How does a small protein grip a helical surface where greasy side chains lie among polar ones? The DUF1492 domain-containing protein from Negativibacillus massiliensis poses this problem: a binder must cover leucines, valines and alanines while accommodating neighbors that need water or hydrogen bonds. All structures and binding outcomes here are computed, and none is measured.

Target sequence: MDNKEKCRYLNQYRIMHIEIDQITKELQRWQDLATRISPSYSDMPHGGGSDKVQTAAVEVAELTDKLNQKLHQAIMVQENIKKLLESLDDIKLRQLMFYRYINGMRWEEIAVRMDFNYRWVLRLHRKVLNQISEQAIESHIKTVIQL

Starting minibinder, 82 residues: MSEEKEIKKLEKELKKLRKEFRSIRSSSGKLSPSDMNRLMKIAFKVAFIQIKLFKIFPVSEDASELLKEAQELREEIKKVLR

The binder meets the target mainly through its second helix, supported by its third. Each trial makes replacements in the reference, the best design so far.

## Trial 1

Would Phe44Tyr with Phe48Tyr hurt the binder's grip? Yes, predicted binding weakens. On the second helix, Phe44 covers target Leu27, Trp30, Gln31 and Val60, and Phe48 meets target Leu27, Gln28 and Gln31. The variant cannot be placed reliably; perhaps the added hydroxyls are costly to bury.

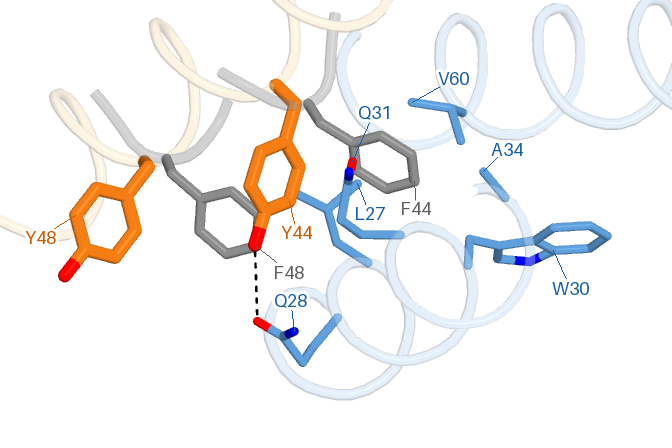
Phe44Tyr and Phe48Tyr near target Leu27, Trp30 and Gln31, with old side chains gray, new ones orange and target residues blue. Each close-up shows one of several predicted models, with close polar atoms joined by dashes; only those that persist from model to model count as bonds in the text.

## Trial 2

Do Phe48Glu and Phe54Thr compromise binding relative to the reference? Yes, severely, by prediction. Phe54, also on the second helix, nestles among target Tyr13, His17, Ile20, Leu71, Ala74 and Ile75. No trustworthy arrangement emerges. Threonine may underfill that pocket, while glutamate would bring charge beside target Leu27.

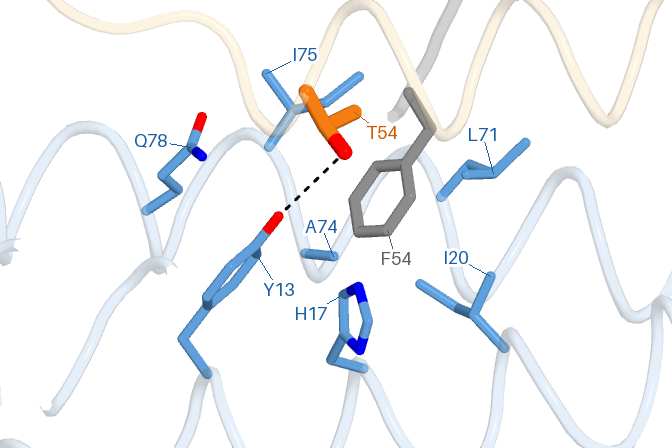
Phe54Thr among target Tyr13, Ile20, Leu71 and Ile75.

## Trial 3

Is Lys41Glu with Phe44Gln expected to keep, gain or lose binding? It is likely to lose binding. Position 41 stops grazing target Ser38, and Gln44 only brushes target Thr64. The binder shifts, its Met40 leaving target Ala56 and Val60 and its Gln50 losing a hydrogen bond to target Asn68. Lost hydrophobic packing at 44 is a plausible cause.

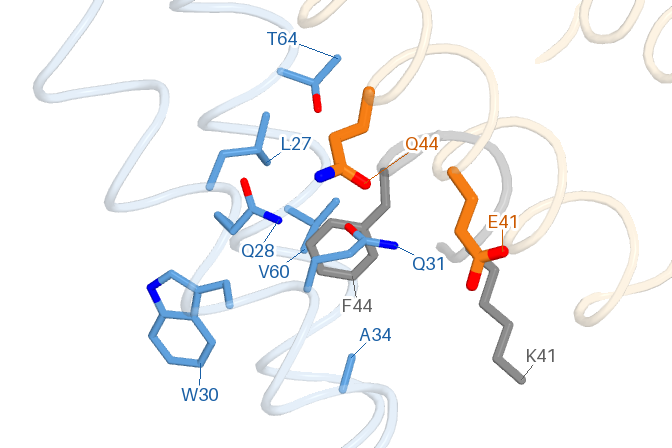
Phe44Gln and Lys41Glu with target Trp30, Val60 and Thr64.

## Trial 4

Would Phe44Trp with Leu67Phe loosen the binder's hold? Yes, modelled binding is weaker. Leu67, on the third helix, rests against target Ile75, and Phe44 against the patch around target Trp30. Both side chains grow, so crowding is possible, but the variant's placement is too uncertain to tell.

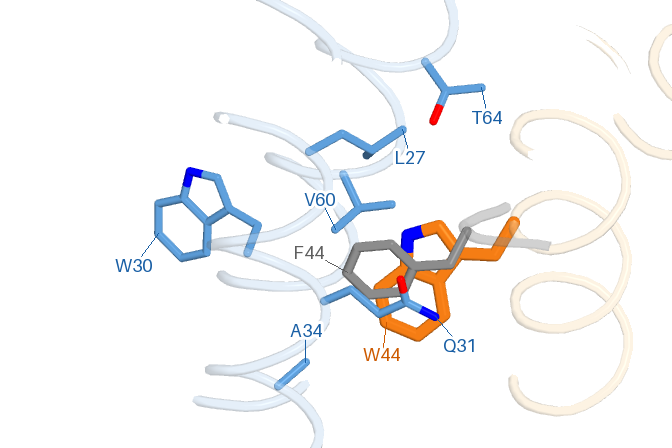
Phe44Trp beside target Leu27, Trp30 and Val60.

## Trial 5

Do Phe48Leu and Val59Ala compromise binding? Yes, they are predicted to. Leucine removes the ring lying on target Leu27, Gln28 and Gln31, and alanine shortens a loop residue that skims target Gln78. With no dependable model of the complex, contacts cannot explain the loss.

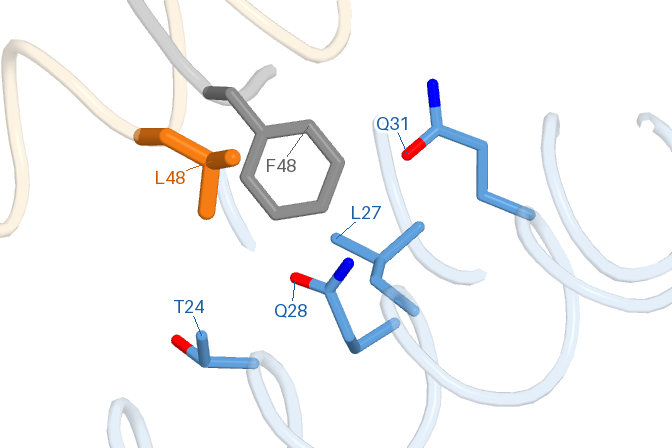
Phe48Leu beside target Leu27, Gln28 and Gln31.

## Trial 6

Should Pro33Ile with Met40Ser keep, gain or lose binding? A loss is expected. On the second helix, Pro33 meets target Ser50, and Met40 covers target Ala56, Ala57 and Val60. The variant finds no clear position. Small, polar serine may leave that nonpolar patch exposed, though losing proline could also matter.

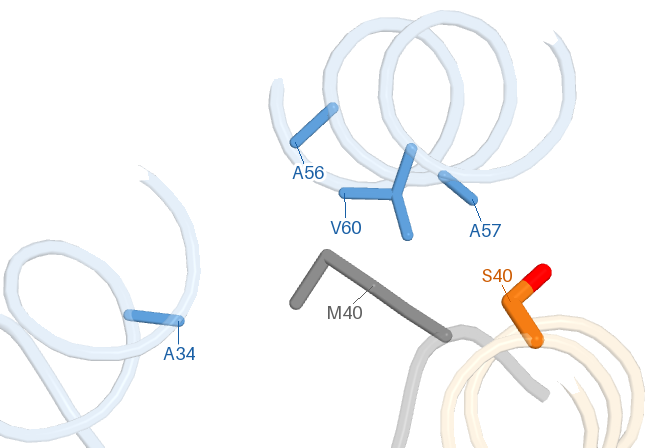
Met40Ser facing target Ala56, Ala57 and Val60.

## Trial 7

Would Asn37Tyr with Ala43Asn hurt the grip? No, predicted binding improves, and both second-helix replacements enter the reference. Asn37 only grazes target Ser38 and Val53, whereas Tyr37 lies against target Ala34, Ser38 and Pro39. Position 43 stays in light contact around target Val60 and Thr64, and binder Met40 and Phe44 gain contact with target Ala34. The broad ring may usefully extend the interface, although its effect is not isolated.

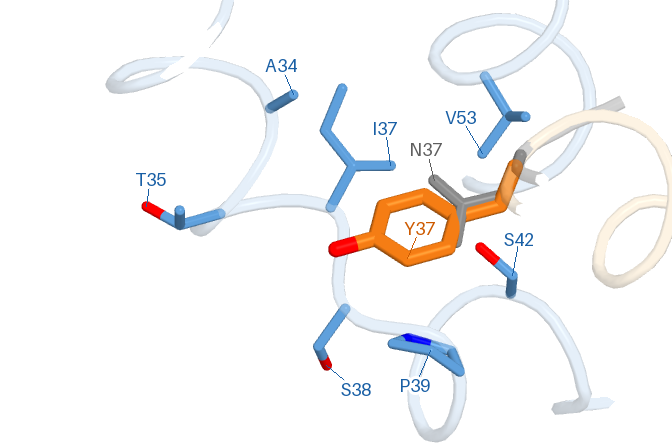
Asn37Tyr beside target Ala34, Ser38 and Pro39.

## Trial 8

Do Met40Tyr and Phe48Trp compromise binding relative to the reference? Yes, computed binding falls sharply. Of methionine's partners, Tyr40 keeps only target Ala57, while Trp48 adds target Thr24. Binder Asn43 gains a hydrogen bond to target Thr64, but Pro33, Met36 and Tyr37 part from target Ser50, Gln54 and Pro39, respectively. The larger rings may pry that end of the helix away.

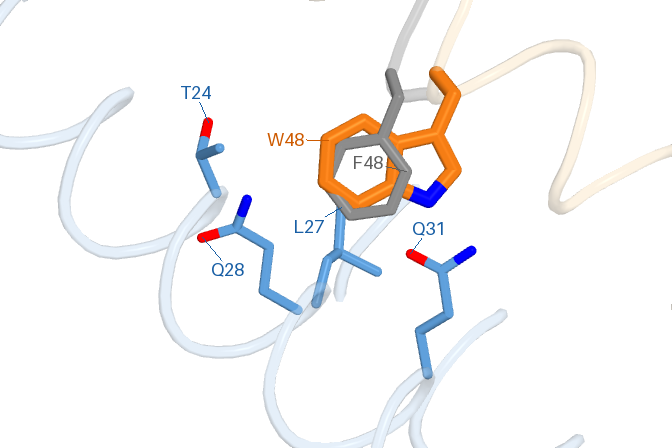
Phe48Trp beside target Thr24, Leu27 and Gln28.

## Trial 9

Is Met36Ile with Phe44Ile likely to keep, gain or lose binding? It is predicted to gain, and both replacements carry forward. On the second helix, Ile36 keeps target Gln54 and adds Val53. Ile44 holds target Trp30, Gln31 and Val60 but releases Leu27 and Ala34. Binder Asn43 settles against target Val60 and hydrogen-bonds to Thr64, suggesting that compact hydrophobic side chains let the helix sit closer.

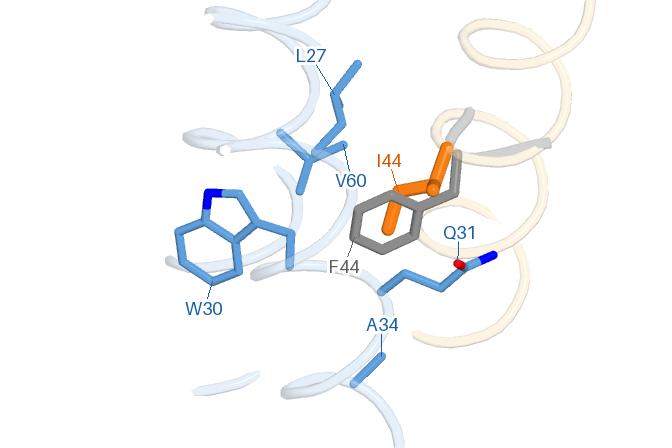
Phe44Ile beside target Trp30, Gln31 and Val60.

## Trial 10

Would Met40Ile with Phe57Ile weaken the hold? No, predicted binding holds steady, and the reference stays. Ile40 keeps target Ala56 and Ala57, exchanging target Ile37 and Val60 for Val53. Loop position 57, previously without a steady partner, reaches target Ile75, while binder Asn43 loses target Thr64. These gains and losses may cancel.

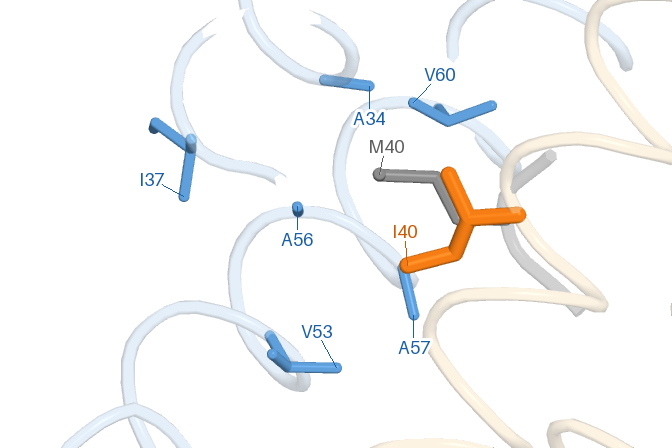
Met40Ile facing target Val53, Ala56 and Ala57.

## Trial 11

Do Phe48Ile and Phe57Val compromise binding? No, the prediction roughly matches the reference, which is retained. Ile48 gives up the ring's packing and merely brushes target Gln31, while Val57 grazes target Gln78. Binder Asn43 loses target Thr64, but binder Glu75 no longer sits near the similarly charged target Asp65, which may compensate.

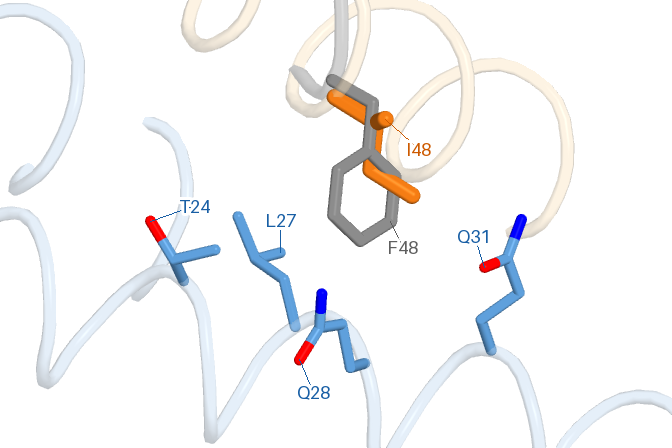
Phe48Ile near target Leu27, Gln28 and Gln31.

## Trial 12

Should Arg74Asn with Lys78Arg keep, gain or lose binding? A gain is expected, and both replacements join the reference. The old third-helix residues each form a salt bridge with target Asp65. Now Asn74 only skims target Thr64 and Asn68, and Arg78 rests on target Ala61 and Asp65 without a bridge. Binder Asn43 also loses its hold on target Val60 and Thr64. The contacts do not readily explain the improvement.

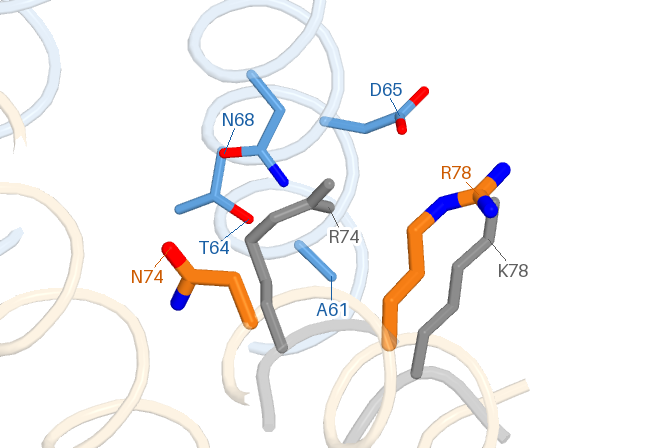
Arg74Asn and Lys78Arg with target Ala61, Thr64, Asp65 and Asn68.

## Trial 13

Would Tyr37Arg with Asn74Gln hurt the grip? No, modelled binding is about level, so neither is kept. Tyr37 lies against target Ala34 and Ser38, hydrogen-bonding to the former's backbone and to the serine; Arg37 instead bonds to the backbone of target Ile37. Gln74 gains a hydrogen bond to target Asn68, while binder Arg78 leaves target Ala61. The exchange appears even.

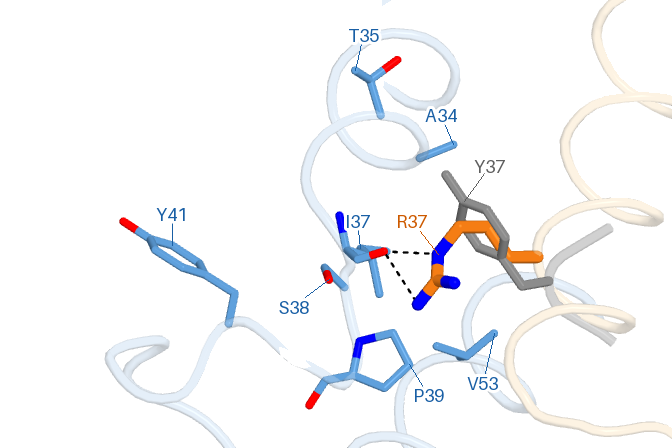
Tyr37Arg beside target Ala34, Ile37 and Ser38.

## Trial 14

Do Tyr37Thr and Val59Gln compromise binding? No, computed binding is much the same, and the reference stands. Thr37 gives up tyrosine's hydrogen bonds and leans on target Ile37. Gln59 gives its loop position a contact with target Lys82, and binder Lys41 gains target Ala34, possibly offsetting the lost ring.

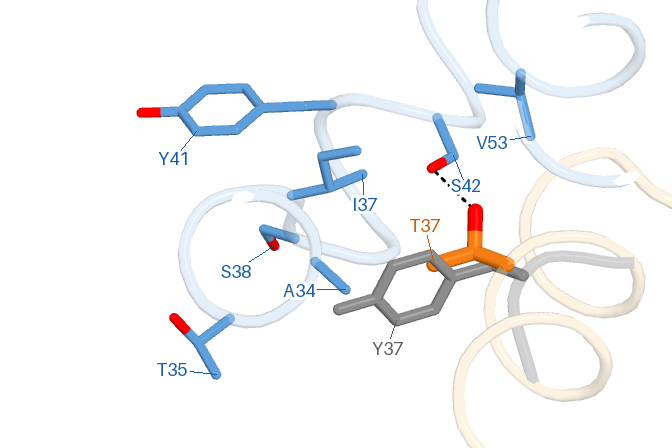
Tyr37Thr beside target Ala34, Ile37 and Ser38.

## Trial 15

Is Ala47Gly with Arg78Ser expected to keep, gain or lose binding? It is likely to keep it, leaving the reference unchanged. On the second helix, Ala47 presses on target Leu27, which glycine only grazes. Ser78 trades arginine's packing for a hydrogen bond to target Asp65. Binder Ile44 and Gln50 reach target Leu27 and Leu67, respectively, perhaps making up for the missing methyl.

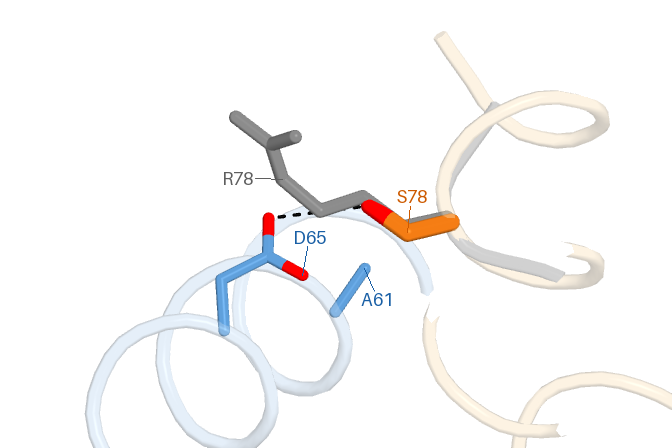
Arg78Ser with target Ala61 and Asp65.

## Trial 16

Would Ala47Val with Ile51Val loosen the hold? Yes, predicted binding weakens, and neither is adopted. Val47 meets target Thr64 and Leu67 instead of Leu27. A turn along the helix, Val51 scarcely reaches target Thr24 and Leu67, which isoleucine covers. Binder Ile44, Gln71 and Arg78 lose packing with target Trp30, Asn68 and Ala61, respectively. Moving bulk from 51 to 47 may unseat the helix.

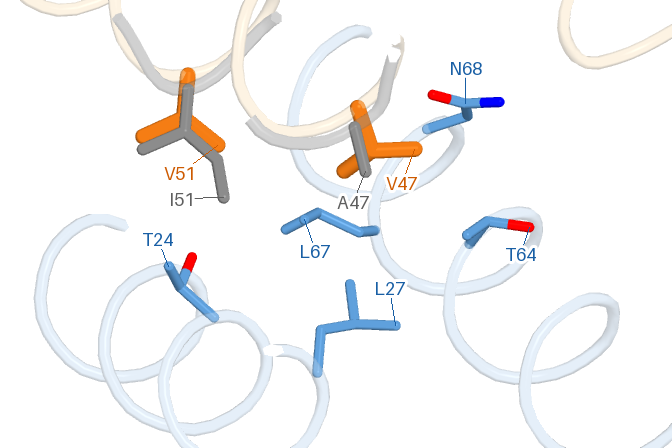
Ala47Val and Ile51Val with target Thr24, Leu27, Thr64 and Leu67.

## What does this target want from a binder?

The best design comes from trial 12 and is predicted to bind far better than the start. It carries Met36Ile, Asn37Tyr, Ala43Asn, Phe44Ile, Arg74Asn and Lys78Arg.

Final sequence: MSEEKEIKKLEKELKKLRKEFRSIRSSSGKLSPSDIYRLMKINIKVAFIQIKLFKIFPVSEDASELLKEAQELNEEIRKVLR

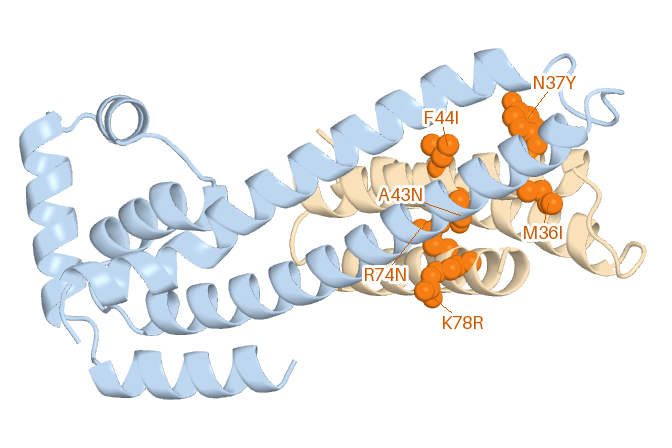
The final complex, with the target pale blue, the binder pale orange and the replaced side chains as orange spheres.

The predictions favor a well-fitted hydrophobic stripe along the binder's second helix: isoleucine at 36 and 44, methionine or isoleucine at 40, a small residue at 47, phenylalanine or possibly isoleucine at 48, isoleucine at 51, and phenylalanine at 54 in the pocket around target Ile20 and Leu71. Alongside it, binder Gln50 supplies a hydrogen bond to target Asn68.

The edges appear more forgiving. Binder position 37 accommodates tyrosine, arginine or threonine, and 74 and 78 accept polar side chains without salt bridges to target Asp65.

Because the replacements come in pairs, individual preferences remain inferences. With that caution, the predictions favor avoiding polar side chains or larger rings at binder positions 40, 44 and 48, and keeping 51 and 54 at full size. Hydrophobicity alone is no guarantee, since the variant with leucine at 48 also loses predicted binding.